Student: A methionine on a helix sits in the middle of this site, with several nanobody side chains gathered around it. The target is the probable transcription termination protein NusA from Thermoplasma acidophilum.

Target sequence: MEMNEITVDNETMAHIAIFEKIARIELMECVENEDMILFVVGEHKMAEMFRKNKEVISQLKEKINKHILVAEVSRDLLTFVRNIFFRYGVNEIQISWKNNRTDIVVGVKPEEIGKVIGKEGKNIKLFKDAVSRYFNVNSISVKQ

Starting nanobody: EVQLVESGGGLVQPGRSLTLSCAASGFTFRDAVMGWYRQAPGKQRELVAAINNGDPTYADSVKGRFTISRDNAKNSIYLQMNSLRPEDTALYYCAALTRERTRLYWGQGTQVTVSS

Predicted starting complex, target first:
């Protein structure tokens, strides 16, 4: 399977600058599409961020016209996936290995399924890209 | 190793011009978004300008006065600063957003001081 190279844009640089100004922590990664942006922060940095600025999410929403997610990295795949899908009410994570491939299925609140998948799957692809920067993962899908 | 080396800072009078340069190495320059940040005394670092392969973007405070450009053959970017004002006084940092990691790298900065 051939993966396309990740591209970055002027808007991404601007969004990172806004995040670091408001959150006052360094990012590990920023992954975005036209509708949403996922900020990945370092281990223990979620708590530090909120201690420094309790209004960080609301302030980011004022500056960035996208659905905003912030997730803490973890060395444990299950924990990192749970962190990413937390706000969608993640209630189940199935990790399987077949044909030397890791496949992940997440269960979320029924009313959030469309948002997690996104138009033409663009949001679930974004989540897979984010996890793939830290773990060797073949697919991520939503239990429907 | 990503390296970004700024040059061209200095002391200039209000209304004058200055050109900053940044030489880059350690990553695929053509694929990166490059930019300039600045940090004034007692203030947070702010993005001044960014450029991908064709379209620059500017902070509102510098539009019409500053021009960012890139030369892929020299792995370099430039910031032409015209009509300089005392409030442009800051340490100016070259920044890179690389394809390999979507986070910022930057250099040590070059000081620009606009004063009579």
């Amino acid at each position: 399977m051939e993966m396309n190279e990740i591209t970055v844009d002027n808007e991404t640089m601007a969004h990172i600058a806004i995040f670091e100004k408001i959150a006052r922590i360094e990012l590990m990664e920023c992954v975005e599409n036209e509708d949403m942006i996922l900020f990945v922060v370092g281990e223990h940095k979620m708590a530090e961020m909120f201690r420094k600025n309790k209004e960080v999410i609301s302030q980011l929403k004022e500056k960035i016209n996208k659905h905003i997610l912030v997730a803490e990295v973890s060395r444990d795949l299950l924990t990192f996936v749970r962190n990413i899908f937390f706000r969608y009410g993640v209630n189940e994570i199935q990790i399987s290995w077949k044909n030397n491939r890791t496949d992940i299925v997440v269960g979320v609140k029924p009313e959030e399924i469309g948002k997690v998948i996104g138009k033409e799957g663009k949001n679930i692809k974004l989540f897979k890209d984010a996890v793939s920067r830290y773990f060797n993962v073949n697919s991520i899908s939503v239990k429907q | 190793e990503v390296q970004l080396v700024e040059s061209g800072g200095g002391l200039v009078q209000p209304g004058r011009s200055l050109t900053l340069s940044c030489a880059a190495s350690g990553f695929t320059f053509r694929d990166a978004v490059m930019g300039w940040y600045r940090q004034a005394p007692g203030k947070q670092r702010e993005l001044v300008a960014a450029i991908n392969n064709g379209d620059p973007t500017y902070a509102d405070s510098v539009k019409g006065r500053f021009t960012i450009s890139r030369d892929n053959a020299k792995n370099s970017i430039y910031l032409q600063m015209n009509s300089l004002r005392p409030e442009d006084t800051a340490l100016y940092y070259c920044a890179a957003l690389t394809r390999e990691r979507t986070r910022l790298y930057w250099g040590q900065g070059t000081q620009v001081t606009v004063s009579s």

How do the two fit together?

Tutor: Every structure and outcome here is a computed prediction, plausible but untested by experiment. With each chain numbered sequentially, that methionine is the target's Met13, and the binder's Val33, Leu47, Leu97 and Leu104 surround it. The binder's CDR2 loop meets target Asp9 and Asn10, while CDR3 reaches target Glu29, Cys30 and Arg133.

Student: What happens with tryptophan in place of the binder's Met34, in CDR1?

Tutor: It is neither a better nor a poorer predicted binder, so the starting design stays. Both side chains only graze target Met13, which suggests that the extra bulk adds little to the interface.

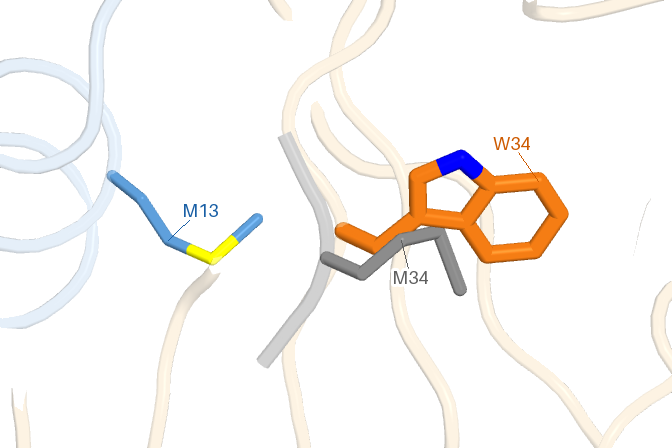
Tryptophan in place of Met34 near target Met13, with the old side chain gray, the new one orange and target residues blue. Throughout, dashed lines are the polar contacts of just the one model drawn; the text counts only contacts that most of the models share.

Student: And glutamine in place of Thr57 in CDR2, with tyrosine in place of Arg101 in CDR3?

Tutor: That pair makes a poorer predicted binder and is dropped. Thr57 brushes target Asn10, and Arg101 forms a salt bridge with target Glu29. The variant has no reliable placement on the target, and neither mutation can be blamed alone.

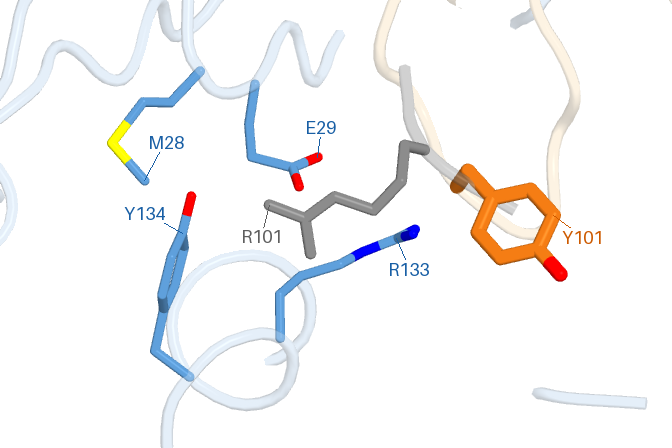
Tyrosine in place of Arg101, with target Met28, Glu29, Arg133 and Tyr134.

Student: What about just asparagine in place of Arg101?

Tutor: The result is a comparable predicted binder, and it is not kept. The bridge to target Glu29 gives way to a faint touch on target Arg133. That bridge seems dispensable, though new contacts elsewhere may compensate.

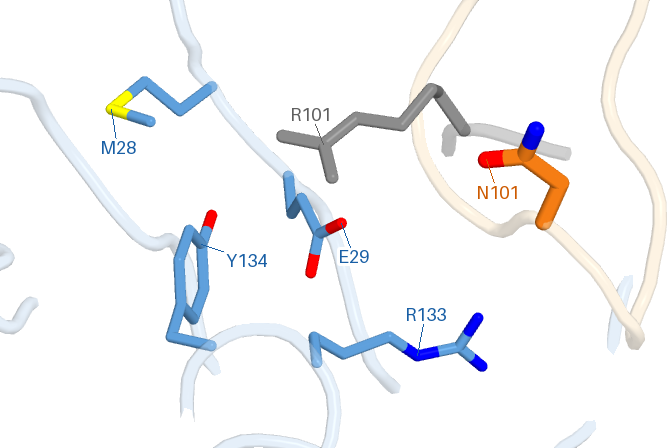
Asparagine in place of Arg101, with target Met28, Glu29, Arg133 and Tyr134.

Student: Next door in CDR3, how does phenylalanine in place of Thr102 fare?

Tutor: It is a poorer predicted binder, so threonine stays. Thr102 hydrogen-bonds to target Glu29, Cys30 and Arg133, partly through its backbone. With phenylalanine the binding arrangement becomes uncertain, perhaps because the ring is too large for this spot.

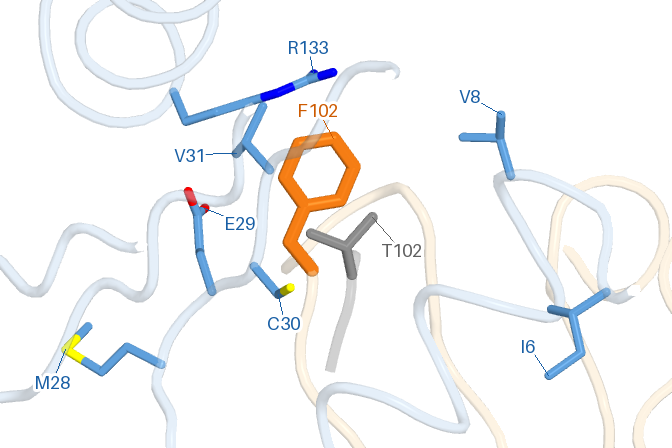
Phenylalanine in place of Thr102, with target Val8, Glu29, Cys30 and Arg133.

Student: And serine in place of Thr102?

Tutor: Predicted binding is about level, and the design stays as it is. Serine keeps the backbone pairing with target Cys30 and a hydrogen bond to target Arg133. The lost bonds to target Glu29 appear to cost little.

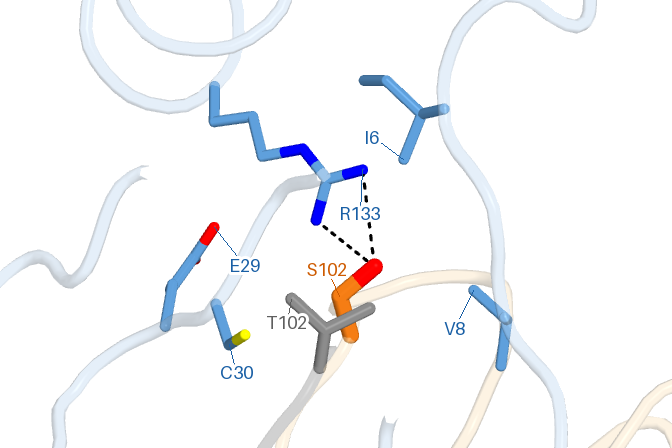
Serine in place of Thr102, with target Val8, Glu29, Cys30 and Arg133.

Student: What does tyrosine in place of Ala50 do in CDR2?

Tutor: It gives a similar predicted binder and is left behind. Alanine rests against target Asn10, whereas tyrosine hydrogen-bonds to target Glu11 and lies against Met13 and Ala14. Meanwhile the binder's Val33 loses contact with target Val8 and Asp9, so gains and losses may cancel.

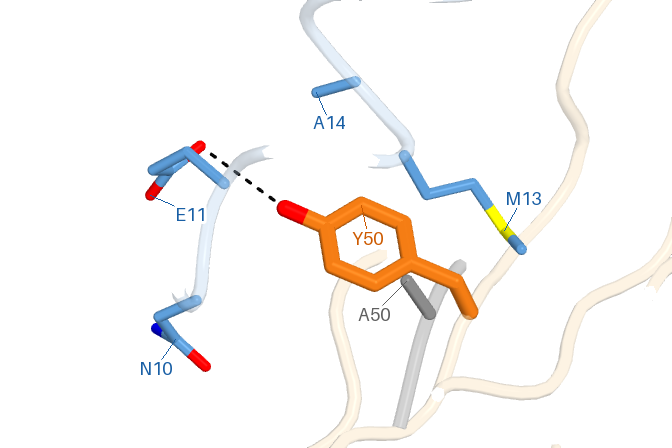
Tyrosine in place of Ala50, with target Asn10, Glu11, Met13 and Ala14.

Student: The next step puts methionine in place of Gly35 in CDR1 and tyrosine in place of Asp55 in CDR2. What follows?

Tutor: A far poorer predicted binder, which is discarded. Gly35 lies just within reach of target Met13, and the backbone of Asp55 hydrogen-bonds to target Asn10. Afterwards no dependable complex emerges. Either larger side chain could disturb the fit.

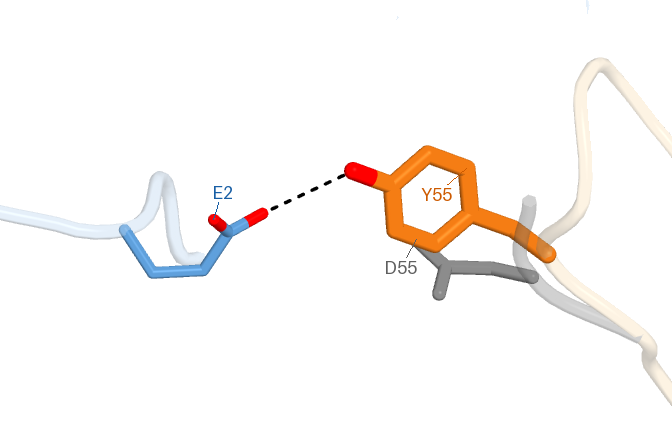
Tyrosine in place of Asp55, with the old binder laid onto the new pose and target Glu2 drawn.

Student: How about asparagine in place of Arg101 together with valine in place of Arg103?

Tutor: This is also a far poorer predicted binder, with no trustworthy pose, and it is dropped. Arg101 pairs with target Glu29, while Arg103 only skims target Leu27 and Met28. Since the asparagine alone is tolerated, the valine or the combination is the likely cause, though such light contacts don't explain why.

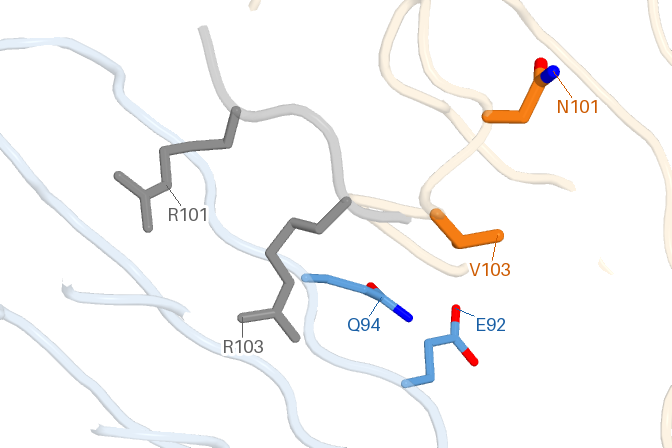
Valine in place of Arg103 and asparagine in place of Arg101, with the old binder laid onto the new pose and target Glu92 and Gln94 drawn.

Student: And lysine in place of Arg103?

Tutor: As a predicted binder it is much the same, so arginine remains. Lysine preserves the positive charge and long, flexible shape, and sits loosely by target Glu26, Leu27 and Met28.

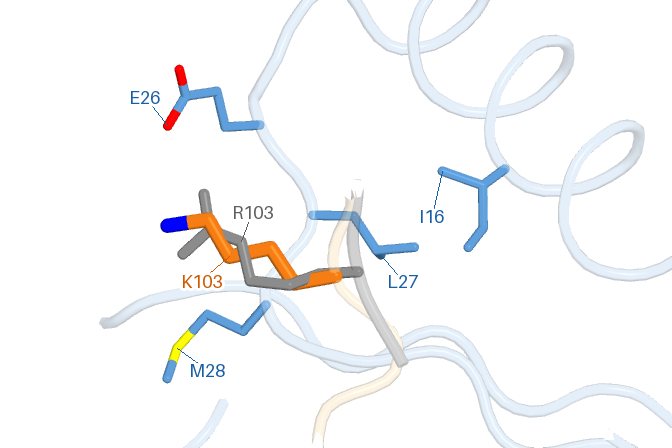
Lysine in place of Arg103, with target Ile16, Glu26, Leu27 and Met28.

Student: What about isoleucine in place of Thr102?

Tutor: That is a better predicted binder and becomes the best design so far. Isoleucine gives up the hydroxyl's hydrogen bonds, keeps the backbone bonds to target Glu29 and Cys30, and nestles against target Val8, Cys30 and Arg133. Taken with serine and phenylalanine, this suggests a spot that tolerates small polar groups, prefers a medium hydrophobic one and cannot fit a ring.

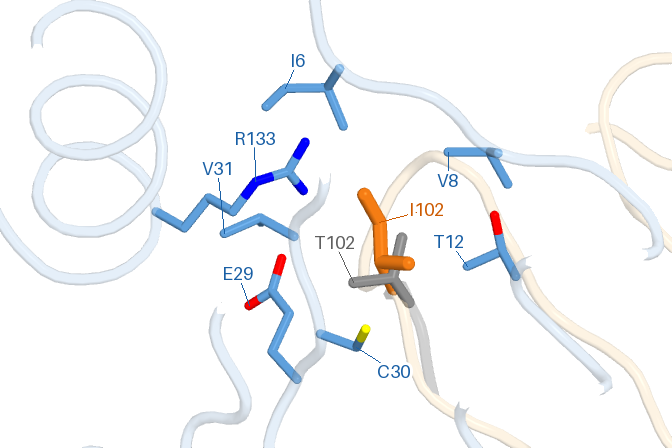
Isoleucine in place of Thr102, with target Val8, Glu29, Cys30 and Arg133.

Student: Building on that, what does tryptophan in place of Thr98 do in CDR3?

Tutor: Predicted binding hardly moves, and the mutation is not carried forward. Either residue makes only glancing contact with target Val8, so the ring apparently finds no new surface to cover.

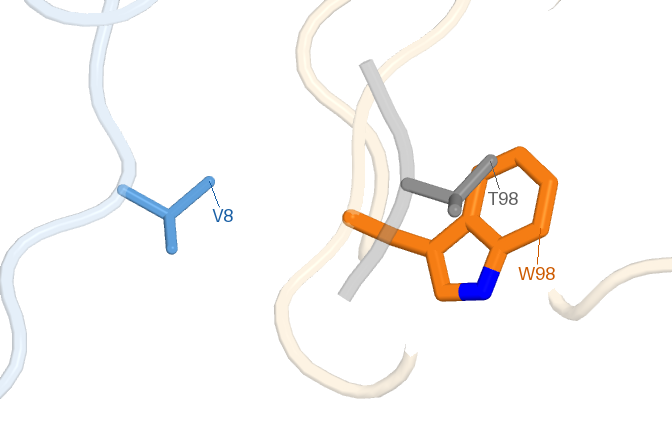
Tryptophan in place of Thr98, with target Val8.

Student: And aspartate in place of Gly54 in CDR2, plus proline in place of Leu104 in CDR3?

Tutor: Together they make a better predicted binder, and both are kept. Position 54 has no lasting target contact either way. Leu104 touches target Met13 and Ile16, while proline retains only Ile16, and the binder's Leu47 regains target Ala14. Proline may stiffen the loop, but this step cannot separate the two mutations.

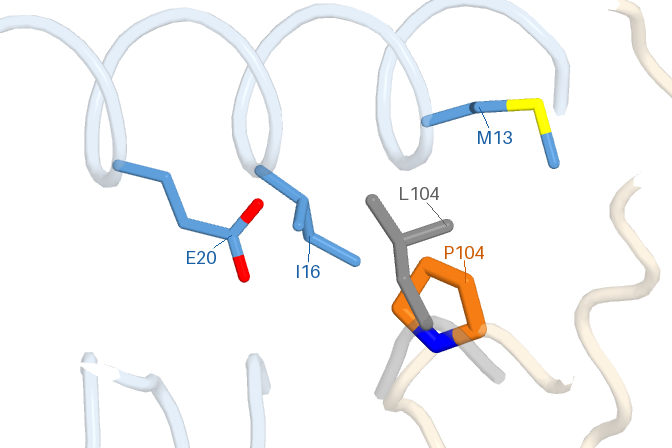
Proline in place of Leu104, with target Met13, Ile16 and Glu20.

Student: What comes of glutamine in place of Ile51 in CDR2?

Tutor: A better predicted binder, now the best design so far. Position 51 loses its backbone hydrogen bond to target Asn10 and scarcely reaches it. However, the binder's Asn52 gains a hydrogen bond to target Asp9 and settles against Asn10, so the benefit may be indirect.

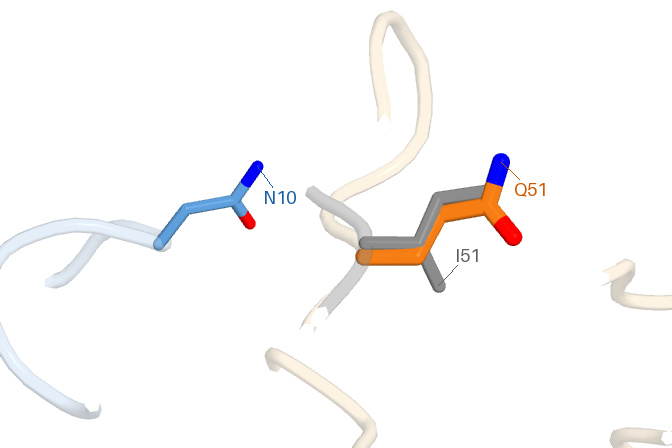
Glutamine in place of Ile51, with target Asn10.

Student: Then what about arginine in place of Asn52?

Tutor: It is a much poorer predicted binder and is rejected. Asn52 hydrogen-bonds to both target Asp9 and Asn10, whereas the arginine variant cannot be placed with confidence. A positive charge might seem suited to Asp9, but the short amide's fit probably matters more.

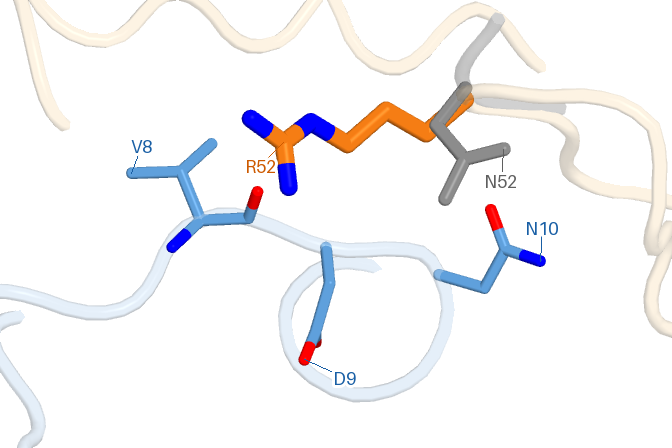
Arginine in place of Asn52, with target Val8, Asp9 and Asn10.

Student: How does asparagine in place of Leu97 fare in CDR3?

Tutor: The design becomes a far poorer predicted binder, so leucine stays. Leu97 covers target Val8, Thr12, Met13 and Ile16, and without it no convincing pose appears. Burying a polar amide on that largely nonpolar patch is probably costly.

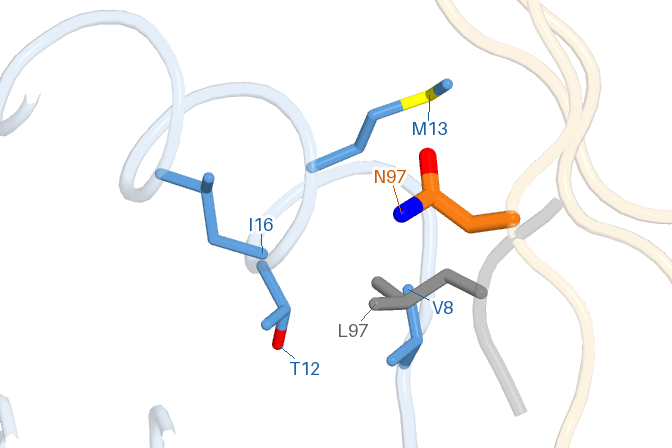
Asparagine in place of Leu97, with target Val8, Thr12, Met13 and Ile16.

Student: And isoleucine in place of Val33, in CDR1?

Tutor: That gives a far poorer predicted binder and is not kept. Both residues press against target Val8, Asp9 and Met13, so the contacts don't explain the drop. The extra carbon may strain a tight fit.

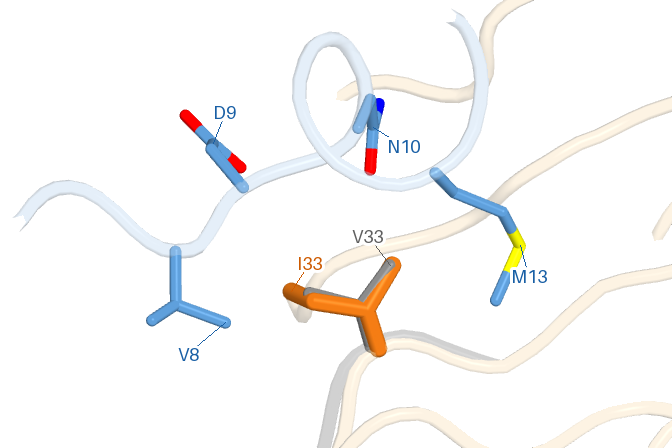
Isoleucine in place of Val33, with target Val8, Asp9, Asn10 and Met13.

Student: What about alanine in place of Val33?

Tutor: Alanine also makes a far poorer predicted binder, so valine remains. Its pose is uncertain, possibly because a methyl group cannot span target Val8, Asp9 and Met13. With both larger and smaller residues disfavored, this position seems to need a close match in size.

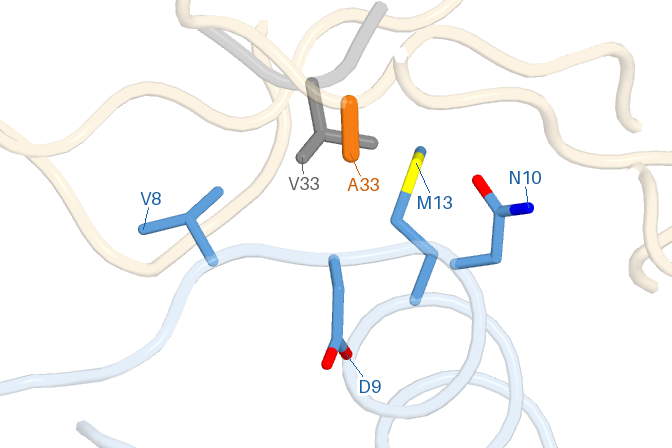
Alanine in place of Val33, with target Val8, Asp9, Asn10 and Met13.

Student: Which design is best overall?

Tutor: The one carrying Gln51, Asp54, Ile102 and Pro104. It is a far better predicted binder than the start, with moderate confidence in its modelled interface.

Final nanobody: EVQLVESGGGLVQPGRSLTLSCAASGFTFRDAVMGWYRQAPGKQRELVAAQNNDDPTYADSVKGRFTISRDNAKNSIYLQMNSLRPEDTALYYCAALTRERIRPYWGQGTQVTVSS

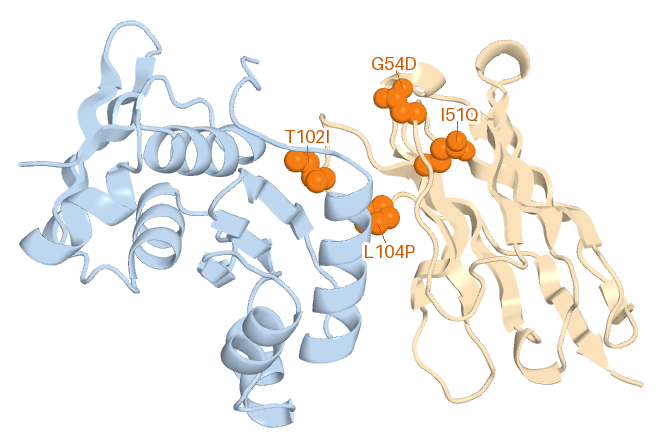
The whole final complex, with the target pale blue, the binder pale orange and side chains that differ from the start as orange spheres.

Student: So what does this target want from a binder?

Tutor: The predictions favor closely fitted hydrophobic cover around target Met13, supplied by the binder's Val33 and Leu97 with framework Tyr37 and Leu47. They favor a compact hydrogen-bonding asparagine at binder position 52, facing target Asp9 and Asn10, with glutamine beside it at 51. At binder position 102 they favor a medium, branched hydrophobic residue whose backbone pairs with target Cys30. The binder's Asp54 and Pro104 are supported only as a pair, and the salt bridge to target Glu29 looks optional.

They argue against resizing the binder's Val33, making position 97 polar, or putting arginine at 52 or phenylalanine at 102. Large aromatic residues at binder positions 34, 50 and 98 bring no predicted gain.